# Fitting a helical minibinder to the RelE toxin

The surface covered by this binder brings together the two ends of RelE, a bacterial addiction module toxin. A strand and a short loop lead into a helix near the N-terminus, and beside them lies a leucine-rich face of the C-terminal helix. The site offers both hydrogen-bonding groups and greasy side chains.

The target sequence: MSYKVITLSYFDKQAKRLVKKYPSLKQELISLIESLQNNPTQGVGIGNNCFKIRIAIASKGKGKRGGARIISHVHIDKEKVYLLSMYDKAEQENISDLQIKALLNLIH

The starting binder, 82 residues long: MSEKERKEELIEFAKIIIEEFGDEEDKKLLEEFIKSSKKSKARKVLARMIKRAVLKEKPEKDPEKKEQYKAYEKKIKELLKQ

Computed backbone of the complex, before any changes:
Amino acid sequence: MSYKVITLSYFDKQAKRLVKKYPSLKQELISLIESLQNNPTQGVGIGNNCFKIRIAIASKGKGKRGGARIISHVHIDKEKVYLLSMYDKAEQENISDLQIKALLNLIH
Amino acid sequence: MSEKERKEELIEFAKIIIEEFGDEEDKKLLEEFIKSSKKSKARKVLARMIKRAVLKEKPEKDPEKKEQYKAYEKKIKELLKQ
């Protein structure tokens, strides 16, 4: 049984900006989306069936490889994984619970 | 939910919708709301954003994205009732 990976339009805009800035992220995103179909709960759980997934940014040095973060939400009943947000850790340390709640209100 | 918590929730949601649909004027209106708590500023942002969400939703062919734009419209309407 595989999960359908769905992106929020908010995520799409963030991902497009980051892929333009760091082209290597495009293949990393494609690979992650494919793997999520069969392994939907990747990353570290942060509550509300949300997970924080780390993606490397190849152009960054080892000591500063914070990379990008993707916030996901797994809807087990509907076998869907929603990609809510993507950010560069160098630009944004974390995502707030209020922002996650706001994004969850856009899906059921 | 306290009045402070409602304001914080509105601010975080407004940041999301302005990032997606907004312009510099919308950012300025949000900043004015944050400083003054004047509901008229928040309502103006929300009114502009619902119009833009409708404009995005109408031509959208992907059912999943169309539903997401409808969810924006629904949430904005809920916030306007406060």
């Amino acid at each position: 049984m595989s999960y359908k990976v769905i992106t929020l339009s908010y995520f799409d805009k963030q991902a497009k900006r980051l892929v333009k800035k760091y082209p290597s992220l495009k293949q990393e995103l494609i690979s992650l989306i494919e793997s999520l179909q069969n392994n939907p709960t990747q990353g570290v759980g942060i509550g509300n069936n949300c997970f924080k997934i780390r993606i490397a940014i190849a152009s960054k040095g080892k000591g500063k490889r914070g990379g990008a973060r993707i916030i996901s939400h797994v809807h087990i009943d509907k076998e869907k994984v929603y990609l809510l947000s993507m950010y560069d850790k160098a630009e944004q340390e974390n995502i707030s619970d209020l922002q996650i709640k706001a994004l969850l209100n856009l899906i059921h | 939910m306290s009045e402070k918590e409602r304001k914080e929730e509105l601010i975080e949601f407004a940041k999301i919708i302005i990032e997606e649909f907004g312009d510099e004027e919308d950012k300025k209106l949000l900043e004015e709301f944050i400083k003054s708590s004047k509901k008229s500023k928040a309502r103006k942002v929300l009114a502009r954003m619902i119009k833009r969400a409708v404009l995005k939703e109408k031509p959208e062919k992907d059912p999943e994205k169309k539903e997401q734009y409808k969810a924006y419209e629904k949430k904005i309407k809920e916030l306007l009732k406060q």

All structures and outcomes here came from computation, and no affinity was measured. Each round was compared with the parent sequence, the best design up to that point. Target residues carry the label RelE, and all others belong to the binder, which met the target through helices 1 and 4.

## Round 1: E8S and I16H

Swapping in E8S and I16H had a large negative predicted effect. In helix 1, E8 had only grazed RelE L98, but I16 had nestled among RelE Y10, Q99, A102 and L103. The variant could not be placed reliably, plausibly because polar histidine suited that mostly hydrophobic patch poorly.

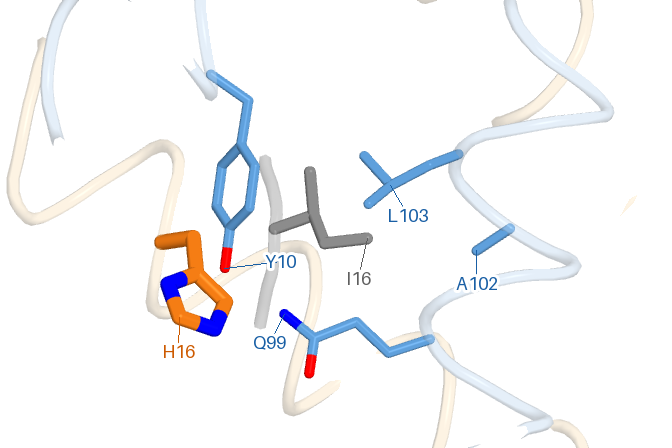
I16H beside RelE Y10, Q99, A102 and L103, with the old side chain gray, the new one orange and the target's residues blue. Each close-up shows one of several predicted models, with close polar atoms joined by dashes; the description keeps to bonds found in a majority of the models.

## Round 2: Y72L and L80E

The predicted effect of Y72L with L80E was strongly negative. Both lay in helix 4, where Y72 had rested against RelE L106 and L80 had made no lasting contact. No dependable binding mode emerged. Leucine may have covered less than the aromatic ring, or the new charge may have disturbed the binder's fold.

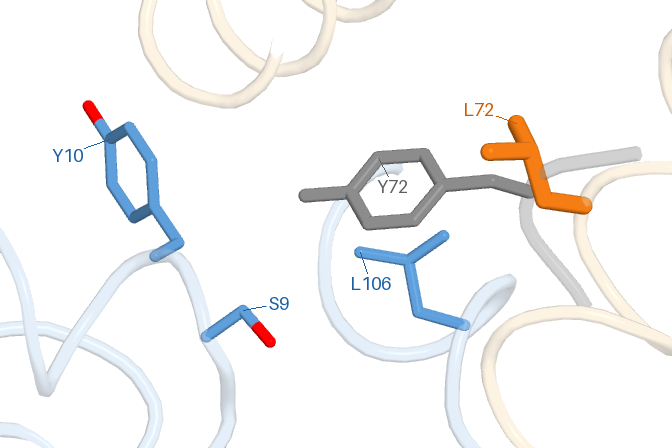
Y72L with RelE S9, Y10 and L106.

## Round 3: F13M and K65R

F13M and K65R together were sharply negative in the prediction. F13 had brushed RelE A102 and L106, while methionine settled against the latter. In helix 4, K65 had hydrogen-bonded to both backbone and side chain of RelE T7 and formed a salt bridge with RelE D12.

Arginine leaned on RelE S9 and kept those links, except the bond to the threonine side chain. E9 gained a hydrogen bond to RelE N105, but I16, Y69 and A71 lost contacts, suggesting a shifted fit.

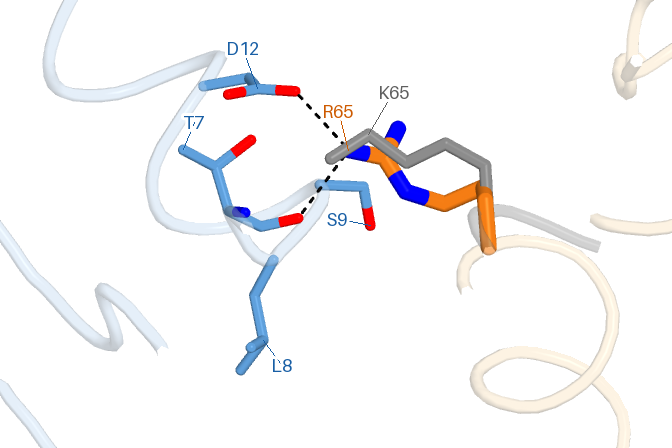
K65R with RelE T7, L8, S9 and D12.

## Round 4: E19M and Q68T

Pairing E19M with Q68T gave a large negative predicted effect. E19, in helix 1, had lain against RelE Y10, its backbone bonded to RelE K13. Q68, in helix 4, had touched RelE L8 and hydrogen-bonded to the backbone of RelE T7 and S9. The variant's placement was uncertain; threonine was probably too short to make glutamine's bonds.

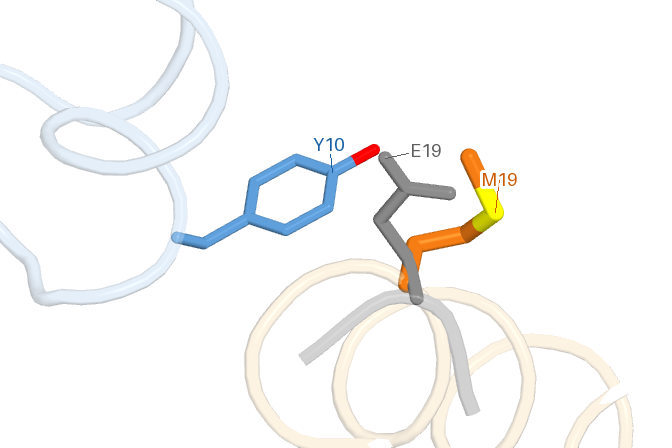
E19M near RelE Y10, with the variant laid onto the earlier design's pose.

## Round 5: I50L and K66I

For I50L in helix 3 and K66I in helix 4, the predicted effect was negative. Neither position held a steady contact before or after, so the contacts left this result unexplained.

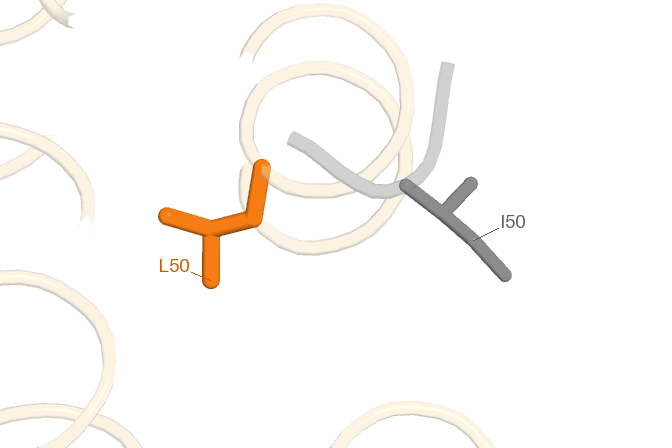
I50L, with the old binder laid onto the new pose and no target residue close enough to draw.

## Round 6: E12A and E20D

E12A and E20D, both in helix 1, had a positive predicted effect. Alanine retained the contact with RelE L98, a nonpolar neighbor with little use for a charge. Aspartate kept glutamate's hydrogen bonds to RelE S9 and the backbone of RelE Y10, and now also pressed against that tyrosine. Y69 gained a hydrogen bond to RelE S9.

The shorter side chains may have allowed a snugger fit, though neither was tested alone. Both entered the parent sequence.

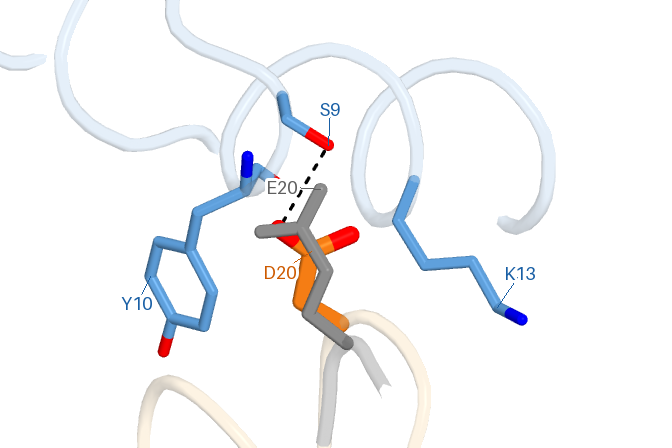
E20D with RelE S9, Y10 and K13.

## Round 7: I11V and K65Y

With I11V and K65Y, the predicted effect was strongly negative. I11, in helix 1, had no regular target partner, whereas K65 had engaged RelE T7, S9 and D12. The complex was not modelled with confidence. Uncharged tyrosine could not have preserved the salt bridge, a likely cost.

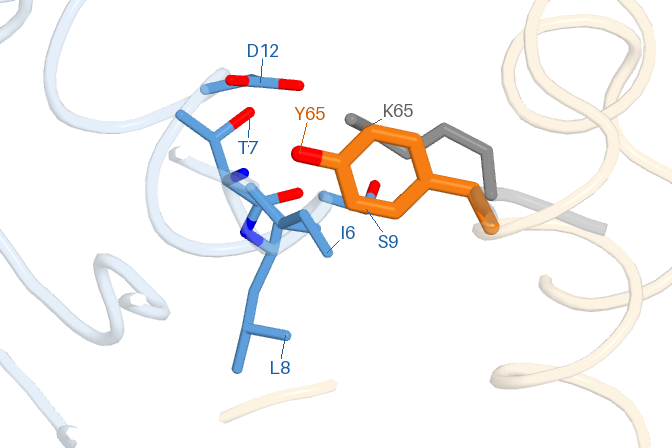
K65Y near RelE I6, T7, L8, S9 and D12, with the variant laid onto the earlier design's pose.

## Round 8: D62N and K65Y

Combining D62N with K65Y produced a large negative predicted effect. Loop position 62 stayed clear of the target. Tyrosine lay against RelE S9 and D12 and hydrogen-bonded to the aspartate, but the salt bridge and the bonds to RelE T7 disappeared. D20 also let go of RelE Y10, and E64 of RelE I6, as though the ring had nudged the binder aside.

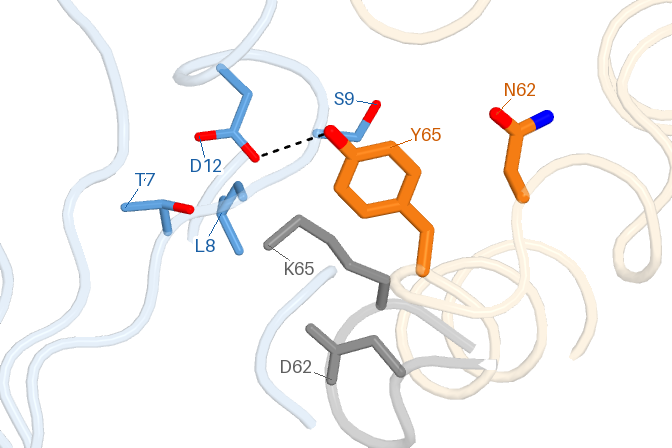
K65Y and D62N with RelE T7, L8, S9 and D12.

## Round 9: S37G and K65Y

S37G alongside K65Y was heavily negative in the prediction. S37 had sat in a loop without lasting target contact, and the variant found no trustworthy position. Losing lysine's polar links seemed the likelier cause.

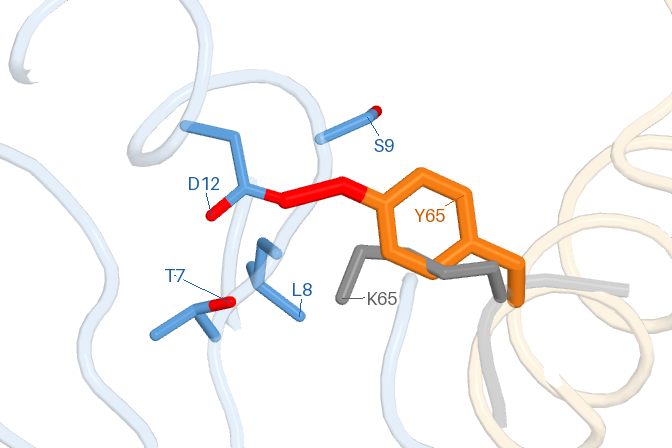
K65Y against RelE T7, L8, S9 and D12.

## Round 10: F33Y and K65Y

The predicted effect of F33Y plus K65Y was also large and negative. F33, in helix 2, had not been part of the interface. Docking was again uncertain, consistent with tyrosine being a poor substitute for lysine beside RelE D12.

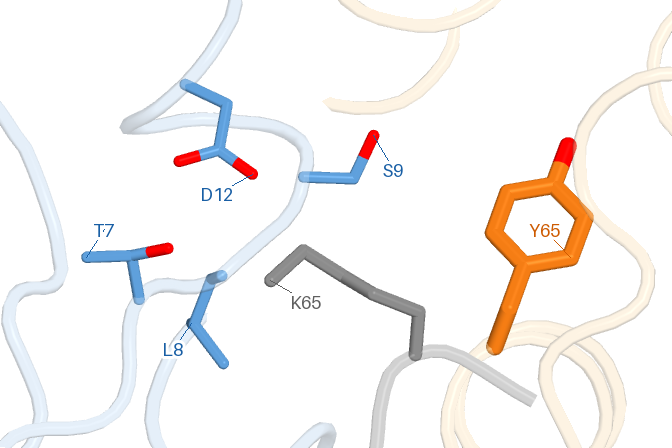
K65Y beside RelE T7, L8, S9 and D12.

## Round 11: L10I and K65Y

L10I and K65Y had a strongly negative predicted effect. L10, in helix 1, had lacked steady contacts, and no reliable complex appeared. K65Y was never tested alone, but the same result with four different companions pointed to it as the shared problem.

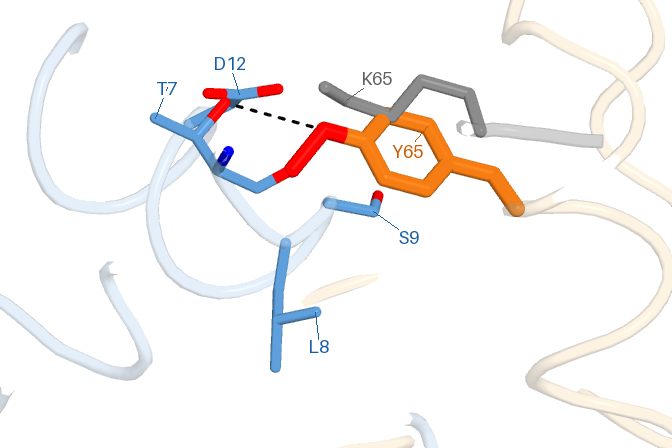
K65Y among RelE T7, L8, S9 and D12.

## Round 12: I16M and Q68M

Introducing I16M and Q68M gave a sharply negative predicted effect. I16 had fitted against RelE Y10, A102 and L103, while Q68 had bonded to the target's backbone. The new arrangement was unresolved. Methionine is hydrophobic but lacks both isoleucine's branched shape and glutamine's amide, and either loss could have mattered.

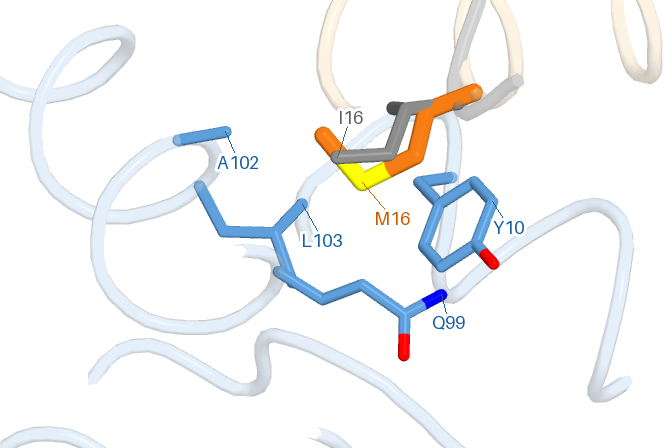
I16M with RelE Y10, Q99, A102 and L103.

## Round 13: A12S and E19K

A12S with E19K came out negative in the prediction. Serine still touched RelE L98, though with a more polar side chain. Lysine stayed against RelE Y10 but lacked the hydrogen bond that E19 had made to it in the parent sequence. Either change may have contributed.

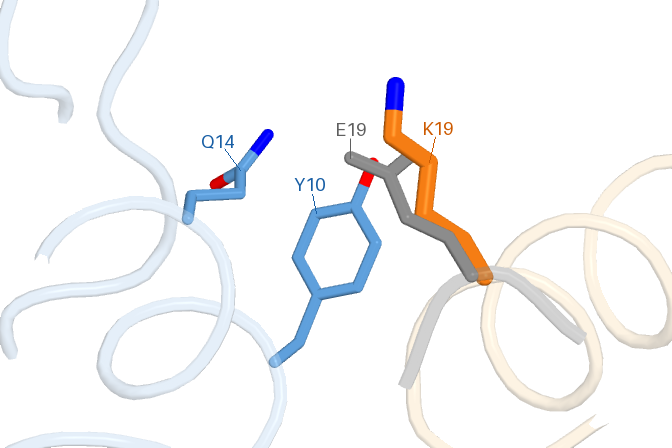
E19K with RelE Y10 and Q14.

## Round 14: I17A and P59K

The predicted effect of I17A in helix 1 and P59K in helix 3 was large and positive. Neither position contacted the target steadily, before or after. Elsewhere, K75 came to rest on RelE N105, while E64 lost a salt bridge to RelE K80 and Y69 its hydrogen bond to RelE S9.

These shifts did not readily explain the gain. Removing a helical proline or adjusting internal packing might have helped. Both swaps joined the parent sequence.

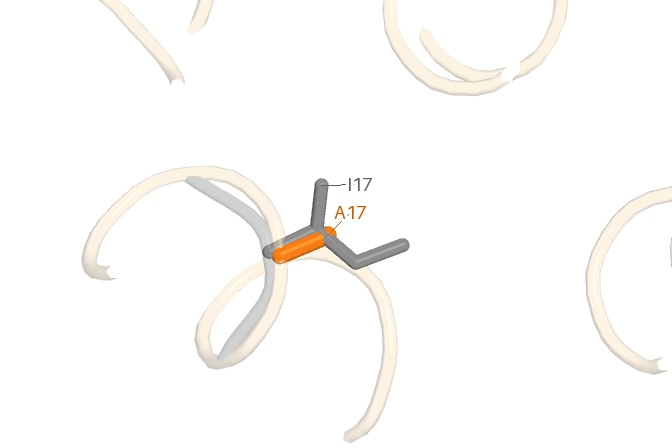
I17A, with no target residue near enough to draw.

## Round 15: E64Q and Y72F

E64Q and Y72F, both in helix 4, had a large negative predicted effect. E64 had leaned on RelE I6 and Y72 on RelE L106. Although the swaps removed only a charge and a hydroxyl, the binder could no longer be positioned reliably. The old contacts did not explain why.

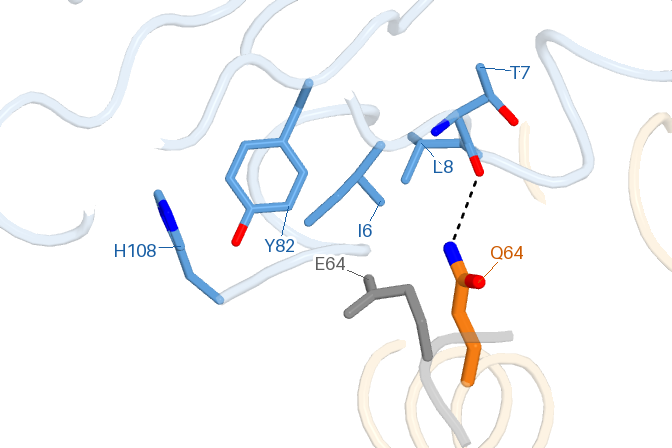
E64Q with RelE I6, T7, L8, Y82 and H108.

## Round 16: E67Q and Q68L

For E67Q with Q68L, the predicted effect was strongly negative. Position 67, in helix 4, remained outside the interface. Leucine kept the contact with RelE L8 but could not hydrogen-bond to the backbone of RelE T7 and S9. E64 gained salt bridges to RelE K4 and K80, while K65 slipped off RelE S9. As with threonine and methionine, the missing amide was a plausible cause.

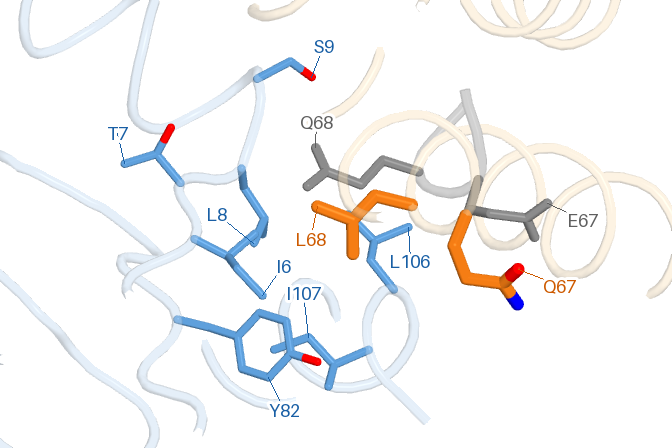
Q68L and E67Q with RelE I6, T7, L8, S9, Y82, L106 and I107.

## The resulting design

The best design came from round 14 and carried E12A, I17A, E20D and P59K. Its predicted interface was confident and ranked far above the starting one.

Its sequence: MSEKERKEELIAFAKIAIEDFGDEEDKKLLEEFIKSSKKSKARKVLARMIKRAVLKEKKEKDPEKKEQYKAYEKKIKELLKQ

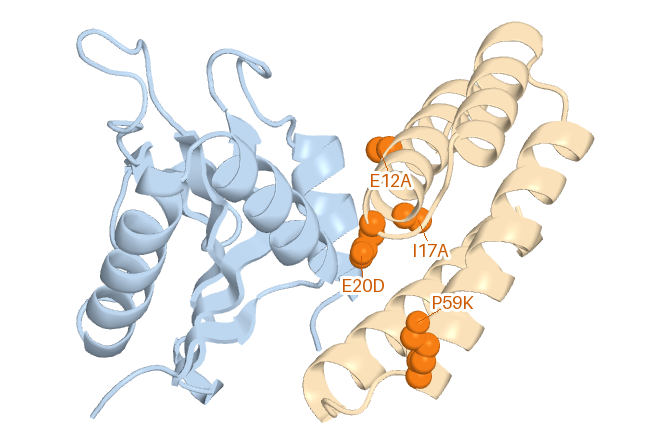
The final complex, with RelE pale blue, the binder pale orange and side chains that differ from the start as orange spheres.

## What RelE wants from a binder

The predictions favored precise polar partners along RelE's N-terminal segment: lysine at 65 for RelE T7 and D12, glutamine at 68 for the backbone of RelE T7 and S9, and aspartate at 20 for RelE S9 and Y10. E19, E64 and Y69 flanked this network.

Toward the C-terminal helix, they favored largely nonpolar contacts: small A12 at RelE L98, branched I16 between RelE Y10, A102 and L103, and F13, A71 and Y72 around RelE L106. K75 met RelE N105, while A17 and K59 were favored together away from the interface.

The predictions argued most consistently against tyrosine at 65 and against losing the amide at 68. Variants replacing I16, E19 or Y72 also fared worse, even with similar side chains at 16 and 72. Since every swap came paired with another, these preferences remain inferences.